Biochemist: The target is a cation efflux family protein from Bacteroidales, possibly a single domain of it: MVSFFIVKVAIQLFVPSMEELLEKSLPADEERFIVETILQQPGVSDPHNLRTRHIGNYSAIEVHFRMDGSTSLNEAHRATREIEDRLRQKFGNRTFITTHVEPLKPANVPHNNAE

The starting binder is an antibody Fv, with each chain numbered sequentially: VH: EVQLVESGGGLVQPGGSLRLSCAASGFTLSDYIIHWVRQAPGKGLEWVASILSKYDVTSYADSVKGRFTISADTSKNTAYLQMNSLRAEDTAVYYCARFQRGYRAEDPEDYKSYWGQGTLVTVSS VL: DIQMTQSPSSLSASVGDRVTITCRASQSIRYNLAWYQQKPGSAPSLLIYSASNLASGVPSRFSGSRSGTDFTLTISSLQPEDFATYYCQQSVTSLTPTFGQGTKVEIK

Folding the sequences together gives this model.
Amino acid sequence: MVSFFIVKVAIQLFVPSMEELLEKSLPADEERFIVETILQQPGVSDPHNLRTRHIGNYSAIEVHFRMDGSTSLNEAHRATREIEDRLRQKFGNRTFITTHVEPLKPANVPHNNAE
Amino acid sequence: EVQLVESGGGLVQPGGSLRLSCAASGFTLSDYIIHWVRQAPGKGLEWVASILSKYDVTSYADSVKGRFTISADTSKNTAYLQMNSLRAEDTAVYYCARFQRGYRAEDPEDYKSYWGQGTLVTVSS
Amino acid sequence: DIQMTQSPSSLSASVGDRVTITCRASQSIRYNLAWYQQKPGSAPSLLIYSASNLASGVPSRFSGSRSGTDFTLTISSLQPEDFATYYCQQSVTSLTPTFGQGTKVEIK
Repeated sequence: MVSFFIVKVAIQLFVPSMEELLEKSLPADEERFIVETILQQPGVSDPHNLRTRHIGNYSAIEVHFRMDGSTSLNEAHRATREIEDRLRQKFGNRTFITTHVEPLKPANVPHNNAE
Repeated sequence: EVQLVESGGGLVQPGGSLRLSCAASGFTLSDYIIHWVRQAPGKGLEWVASILSKYDVTSYADSVKGRFTISADTSKNTAYLQMNSLRAEDTAVYYCARFQRGYRAEDPEDYKSYWGQGTLVTVSS
Repeated sequence: DIQMTQSPSSLSASVGDRVTITCRASQSIRYNLAWYQQKPGSAPSLLIYSASNLASGVPSRFSGSRSGTDFTLTISSLQPEDFATYYCQQSVTSLTPTFGQGTKVEIK
């Protein structure tokens, strides 16, 4: 009776811990580097929805950031490539990187608080 | 209501140290970049340091790099500026600020700029 | 770092004058420029955001414009309360905002 209870508690502790380890995000200092890299890029702001994981020996990084809505497609692409290159210098050439460039909603567009 | 209140200014000798506080209310400090900006008597505005405390991302002006440290305590919703090796040219009113342009452009607060009233730091022998 | 070069450093003007203040950015910042007004003993207050938009409560005599990396603040008819120091600020690089040197507008 007691033995089954002890095993049950051990399983309940072990399984969530294993799941957390298998899906663990990158360490805080590495996530800081990612955010720093993005914020240092001219014309890029508001990094958000940063998701990081270990996938075996590789890192996977997904992040959103914004650029002014008048930014040309070529300029946005260049900025994205520069960010990715700097991230791969840090995390390795096999790093899986997904960036989502979003237009910065014009900060100068009036908002109606009643909306 | 969004407010920033600086404190900790005073008179200090050259080579001394001082820690400024910026107490934030009406918003979560860690969601925004917080800046320290100083103004020497009769002079212009000079950016000093910035922090995005959610990720512990910091930056410093060259004039203070290595001497000043910006930090935050999210449990107190407060940012700090630790000033070491103070010089006469560090004499200024120190403001903390949250500038326009936030992370969530749909929020009307992202179009506003908030400054504290400032705290005076005097470095003299 | 992006540097903002503001001119003139000071000017004298009379009530009713048209006043023009300029800032030049060292590189493209698109529309990411603000203008601040500061009166003695007070923190700066926002006048214009995104190069040309008036902040809430700012009189229509203030206007801002952009031509490339050159930005202009104009006061169409100077009022007694407008004698102050004006600063431009960019924040396209969010961690390293920079200010112009300031323009003091004084009574002639």

Where do they meet?

Structural biologist: Heavy Tyr55, Asp56 and Val57 and light Leu95 cover a target helix bearing Arg32, Val35, Glu36 and Leu39. Heavy CDR3 reaches target Asp46 and the stretch from Lys105 to Ala107, light Thr93 meets target Pro42, and light Arg30 pairs with target Glu75. Every structure and outcome here is a computer prediction, with nothing measured.

Biochemist: What happens with heavy Leu52Ile in CDR2 and heavy Tyr111Ser in CDR3?

Structural biologist: Computed binding drops steeply. Leu52 only grazes target Val35 and Leu39, while Tyr111 rests on target Ala107 and hydrogen-bonds to the Pro106 backbone. Serine lacks that reach, but the variant has no reliable pose, and either edit could be responsible.

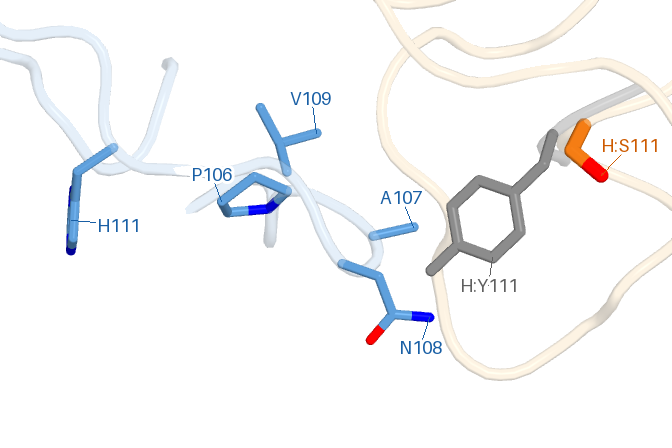
Heavy Tyr111Ser near target Pro106 and Ala107, with the old side chain gray, the new one orange and target residues blue. Throughout, dashed lines are the polar contacts of just the one model drawn; the description keeps to bonds found in a majority of the models.

Biochemist: And heavy Tyr55Leu in CDR2 with heavy Tyr103Lys in CDR3?

Structural biologist: This is a far poorer predicted binder. The edits remove rings lying against target Val35 and Asp46, respectively. Lysine might seem suited to an aspartate, but no dependable pose emerges to show a pairing or separate the two effects.

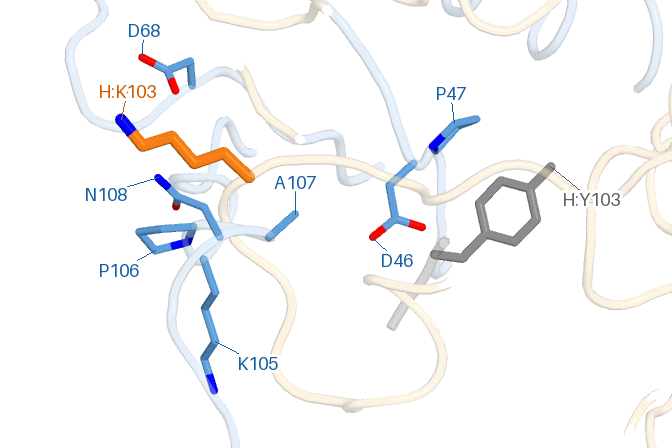
Heavy Tyr103Lys, laid onto the earlier design's pose, near target Asp46 and Pro47.

Biochemist: What about light Ser50Asp, in CDR2?

Structural biologist: Predicted affinity is essentially unchanged. Neither side chain touches the target consistently, so the new charge apparently has no partner. Heavy Ala105 loses contact with target Lys105, and the starting design remains the baseline.

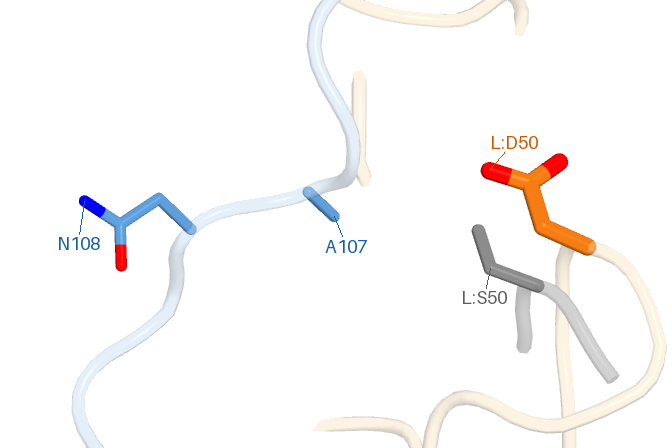
Light Ser50Asp with target Ala107 and Asn108.

Biochemist: How do heavy Arg101Ile and Pro108Asp fare, both in CDR3?

Structural biologist: The pair is predicted to bind better and becomes the baseline. Arg101 only brushes target Leu104, whereas isoleucine settles against it, a natural hydrophobic match. Asp108 forms a salt bridge with target Lys105, where proline has no lasting contact. Either could help. Elsewhere, heavy Tyr103 gains a backbone hydrogen bond with target Asp46, while heavy Asp56 loses its salt bridge to target Arg32.

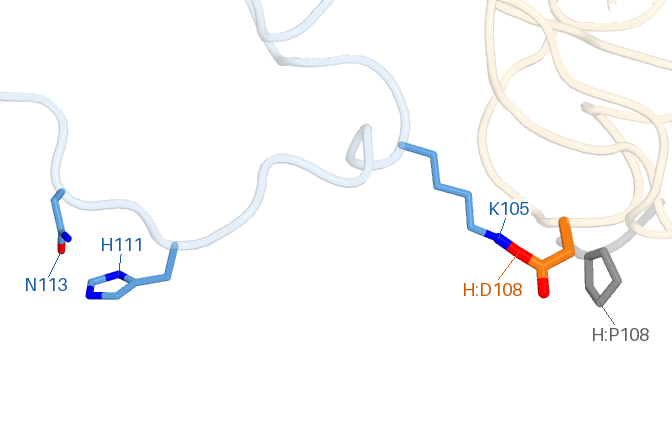
Heavy Pro108Asp with target Lys105.

Biochemist: What does heavy Thr58Ala do in CDR2?

Structural biologist: Computed binding goes down, so threonine stays. Its faint contact with target Glu36 disappears, as does the salt bridge between heavy Asp108 and target Lys105. The local contacts explain little; perhaps a branched side chain supports the loop's shape.

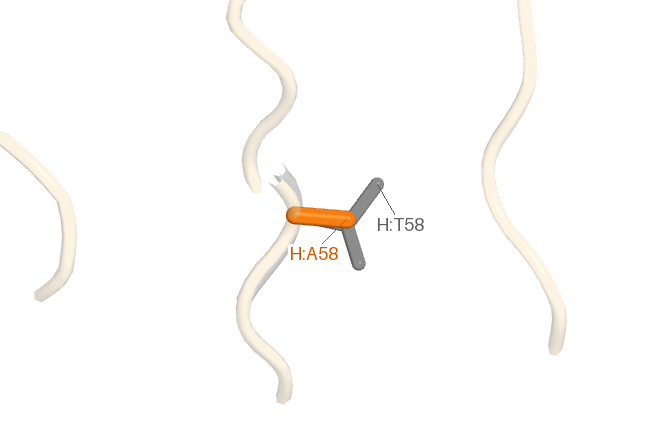
Heavy Thr58Ala, with no target residue close enough to be drawn.

Biochemist: And light Asn32Tyr, in CDR1?

Structural biologist: Predicted affinity is higher, and this becomes the baseline. Asparagine scarcely reaches target Gly43. Tyrosine lies against both Gly43 and Asp68 and hydrogen-bonds to their backbones, so its length and hydroxyl seem to suit these target loops. Heavy Ile33 also gains contact with target Leu39, and the heavy Asp56 salt bridge returns.

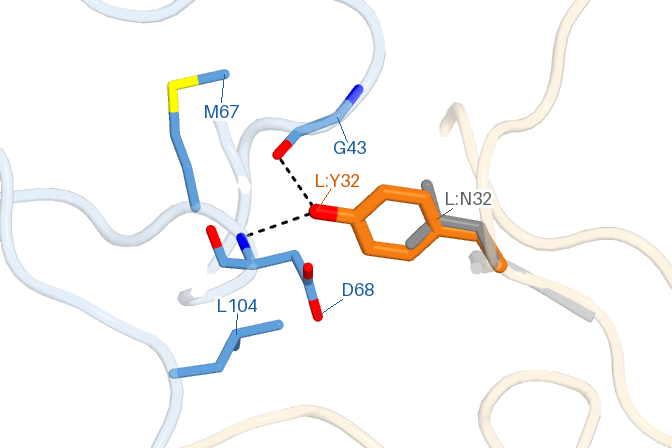
Light Asn32Tyr with target Gly43, Asp68 and Leu104.

Biochemist: What comes of heavy Arg104Tyr in CDR3 with light Tyr31Asn in CDR1?

Structural biologist: Computed binding holds about level, and neither is kept. Heavy 104 trades a backbone hydrogen bond to target Asp46 for contact with target Arg66. Light 31 goes from skimming target Ser70 to hydrogen-bonding with Asp68. The pose shifts, and gains and losses may cancel.

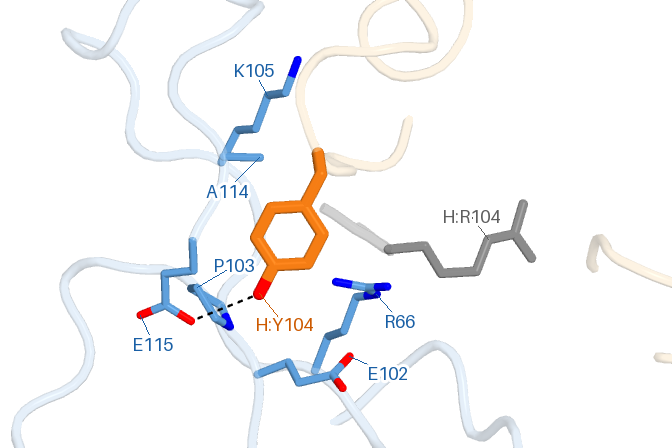
Heavy Arg104Tyr near target Arg66, with the old binder laid onto the new pose.

Biochemist: Suppose heavy Arg104Tyr comes with light Leu95Val, in CDR3?

Structural biologist: That is predicted to bind much worse. Tyr104 makes the same trade, the pose again moves, and Val95 still touches target Leu39. Since Arg104Tyr is tolerated in the previous trial, suspicion falls on the shorter valine, though Tyr31Asn might be compensating there.

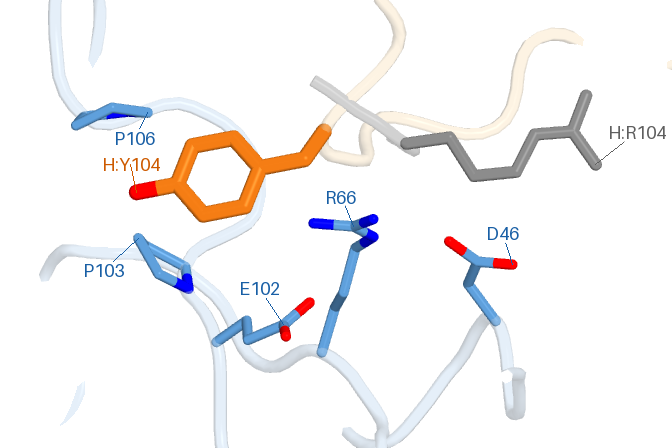
Heavy Arg104Tyr with target Asp46 and Arg66.

Biochemist: What about light Leu95Phe alone?

Structural biologist: It is expected to reduce affinity sharply, so leucine stays. The ring still meets target Leu39, but heavy Ile33 no longer does. With both a smaller and a larger side chain faring badly, I infer that this spot needs leucine's particular shape as well as its hydrophobicity.

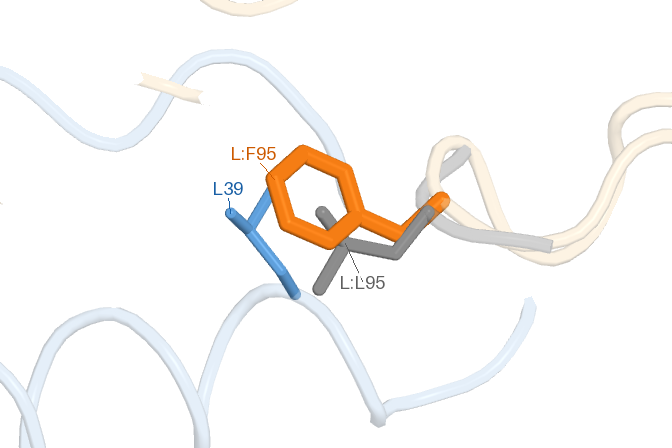
Light Leu95Phe with target Leu39.

Biochemist: And heavy Tyr111Trp?

Structural biologist: Predicted affinity hardly moves, and the baseline stands. Tyrosine by now leans on target Lys105 and hydrogen-bonds to its backbone. Tryptophan does both and also covers target Leu104 and Ala107, while heavy Arg104 loses its bond to target Asp46. The larger ring fits without evident benefit.

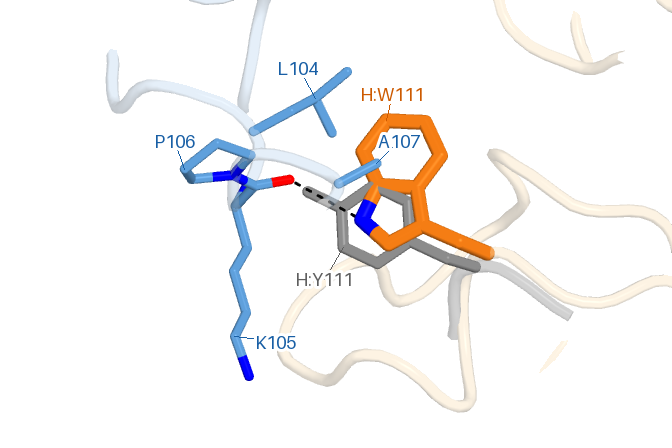
Heavy Tyr111Trp with target Leu104, Lys105 and Ala107.

Biochemist: How about heavy Tyr103Ser with light Arg30Tyr, in CDR1?

Structural biologist: This is a better predicted binder, and both edits carry forward. Serine gives up the ring's contact with target Asp46. Light Arg30 has salt bridges to target Asp68 and Glu75 and hydrogen bonds to Ser70 and Thr71, whereas tyrosine simply rests against Glu75. The contacts don't explain the gain, though exposed salt bridges often contribute little because water competes for the charges.

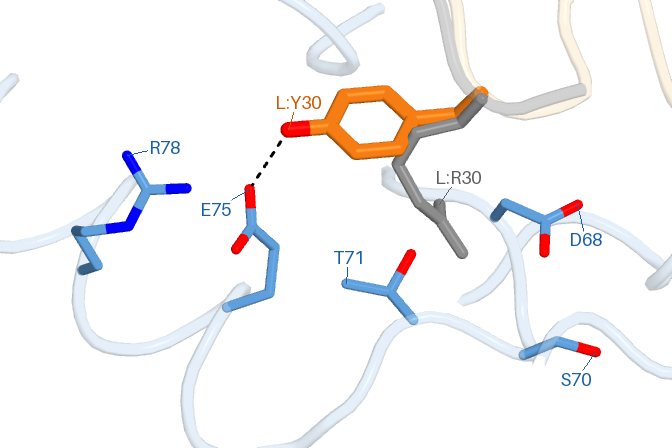
Light Arg30Tyr with target Asp68, Ser70, Thr71 and Glu75.

Biochemist: What happens when heavy Leu52Tyr is combined with light Tyr31Asn?

Structural biologist: Computed binding goes up, making this the baseline. Tyr52 sits firmly against target Val35 and Leu39, which leucine only skims, so the ring plausibly fills space over the helix. Light 31 goes from no stable contact to lightly touching target Asp68 and Ser70. The contacts point toward Tyr52, but this trial cannot divide the credit.

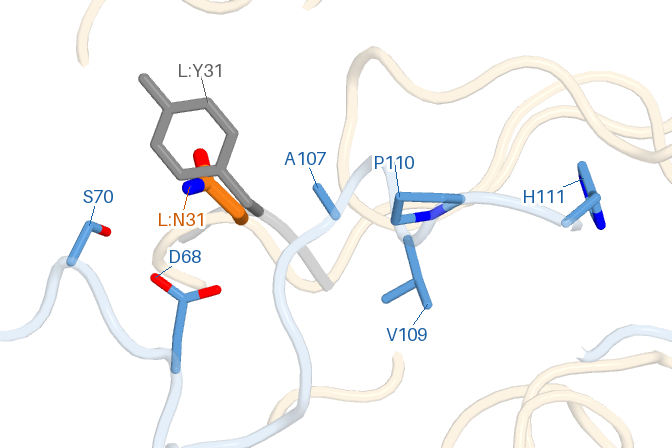
Light Tyr31Asn with target Asp68 and Ser70.

Biochemist: And heavy Tyr55His with heavy Ala105Val, in CDR3?

Structural biologist: Predicted affinity is lower, so both are dropped. Tyr55 spans target Val35 and Leu50, while the smaller, more polar histidine keeps only Val35. Val105 retains alanine's contact and backbone hydrogen bond with target Asp46 and adds target Leu104, which heavy Tyr111 stops touching. Lost hydrophobic cover or crowding could be the cause.

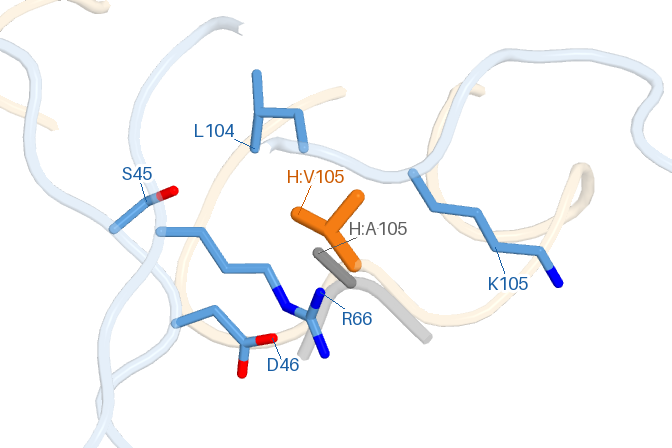
Heavy Ala105Val with target Asp46 and Leu104.

Biochemist: What about heavy Tyr52Ile with light Leu95Val?

Structural biologist: The pair is predicted to bind far worse. Both still touch target Leu39, but heavy 52 loses target Val35, and heavy Ile33 comes away from Leu39. Hydrogen bonds from heavy Gly102 to target Asp46 and light Tyr30 to target Glu75 also vanish. Shrinking both side chains probably loosens the fit around the helix.

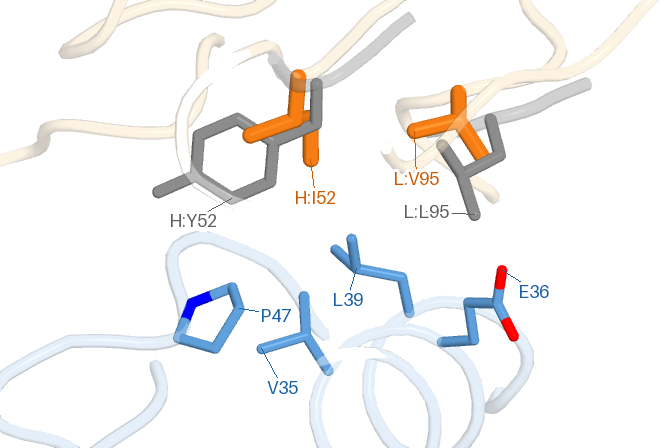
Heavy Tyr52Ile and light Leu95Val with target Val35 and Leu39.

Biochemist: How do light Tyr30Asp and Asn31Arg fare?

Structural biologist: Computed binding stays much the same, and so does the baseline. Asp30 replaces tyrosine's contact and hydrogen bond with a like charge beside target Glu75. Arg31, reaching beyond asparagine, forms salt bridges with target Asp68 and Glu75 and a hydrogen bond to Thr71. Attraction may offset repulsion, although the pose also shifts and heavy Gly102 and Ala105 lose their bonds to target Asp46.

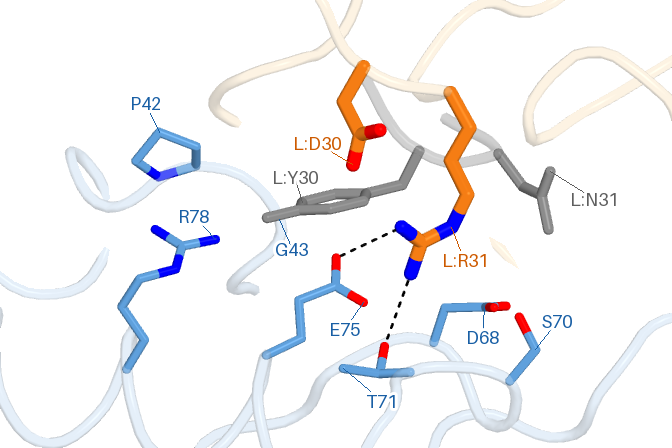
Light Tyr30Asp and Asn31Arg with target Asp68, Thr71 and Glu75.

Biochemist: And light Val92Met with Thr93Met, both in CDR3?

Structural biologist: They are expected to reduce affinity and are not kept. Both positions still meet target Pro42, and 92 keeps its backbone hydrogen bond with target Gly43. The methionines add contact with Gly43 and Gln40, but heavy Tyr52 leaves target Leu39, and heavy Gly102 and Ala105 again lose their bonds to Asp46. The extra length may unseat the heavy chain.

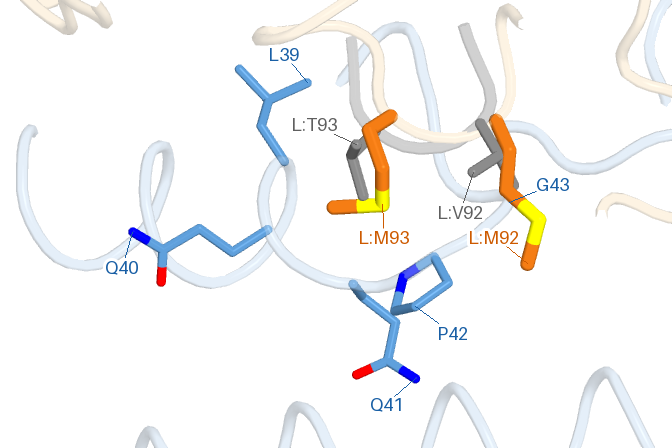
Light Val92Met and Thr93Met with target Gln40, Pro42 and Gly43.

Biochemist: What about heavy Thr58Ile with heavy Tyr111Phe?

Structural biologist: Predicted affinity is about equal, leaving the baseline in place. Isoleucine, branched like threonine, just brushes target Glu36 as before. Phenylalanine loses the hydrogen bond to the target Lys105 backbone and only grazes Leu104 and Lys105, so the hydroxyl appears dispensable, at least in this pairing.

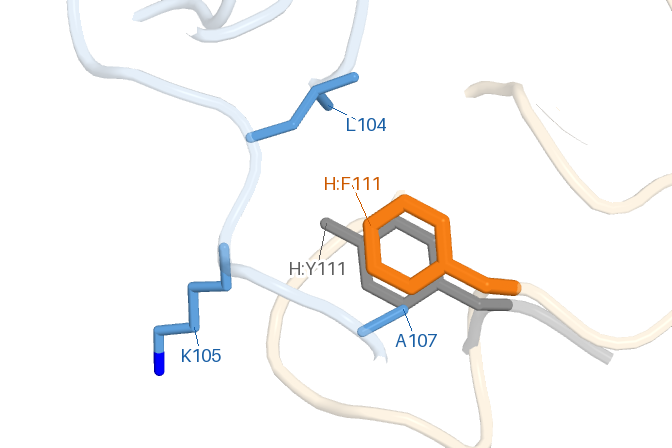
Heavy Thr58Ile's partner edit, heavy Tyr111Phe, with target Leu104, Lys105 and Ala107.

Biochemist: Which design is best overall?

Structural biologist: It carries heavy Leu52Tyr, Arg101Ile, Tyr103Ser and Pro108Asp with light Arg30Tyr, Tyr31Asn and Asn32Tyr. It has a confidently modelled interface and is predicted to bind far better than the start: VH: EVQLVESGGGLVQPGGSLRLSCAASGFTLSDYIIHWVRQAPGKGLEWVASIYSKYDVTSYADSVKGRFTISADTSKNTAYLQMNSLRAEDTAVYYCARFQIGSRAEDDEDYKSYWGQGTLVTVSS VL: DIQMTQSPSSLSASVGDRVTITCRASQSIYNYLAWYQQKPGSAPSLLIYSASNLASGVPSRFSGSRSGTDFTLTISSLQPEDFATYYCQQSVTSLTPTFGQGTKVEIK

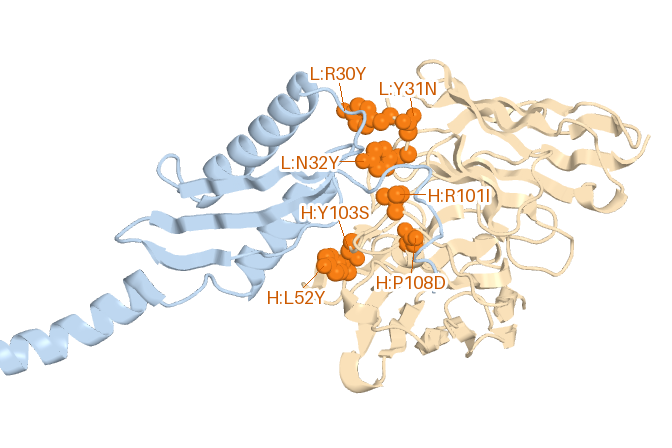
The whole final complex, with the target pale blue, the binder pale orange and side chains that differ from the start as orange spheres.

Biochemist: So what does this target want from a binder?

Structural biologist: The predictions favor a close hydrophobic fit over target Val35 and Leu39, from tyrosines at heavy 52 and 55, heavy Ile33 and Val57, and especially leucine at light 95. They favor tyrosine at light 32, bonding to the target Gly43 and Asp68 backbones, the only gain traced to a single edit. Compact light Val92 and Thr93 suit target Pro42, heavy Gly102 and Ala105 hold target Asp46 through backbone bonds, and an aromatic ring at heavy 111 suits target Leu104 and Lys105.

They argue against resizing light 95 or trimming heavy 58 to alanine and, from paired edits only, against isoleucine at heavy 52, smaller residues at heavy 55 and methionines at light 92 and 93. Salt bridges to target Asp68 and Glu75 appear optional, and extra contacts are not expected to help when they disturb the fit elsewhere.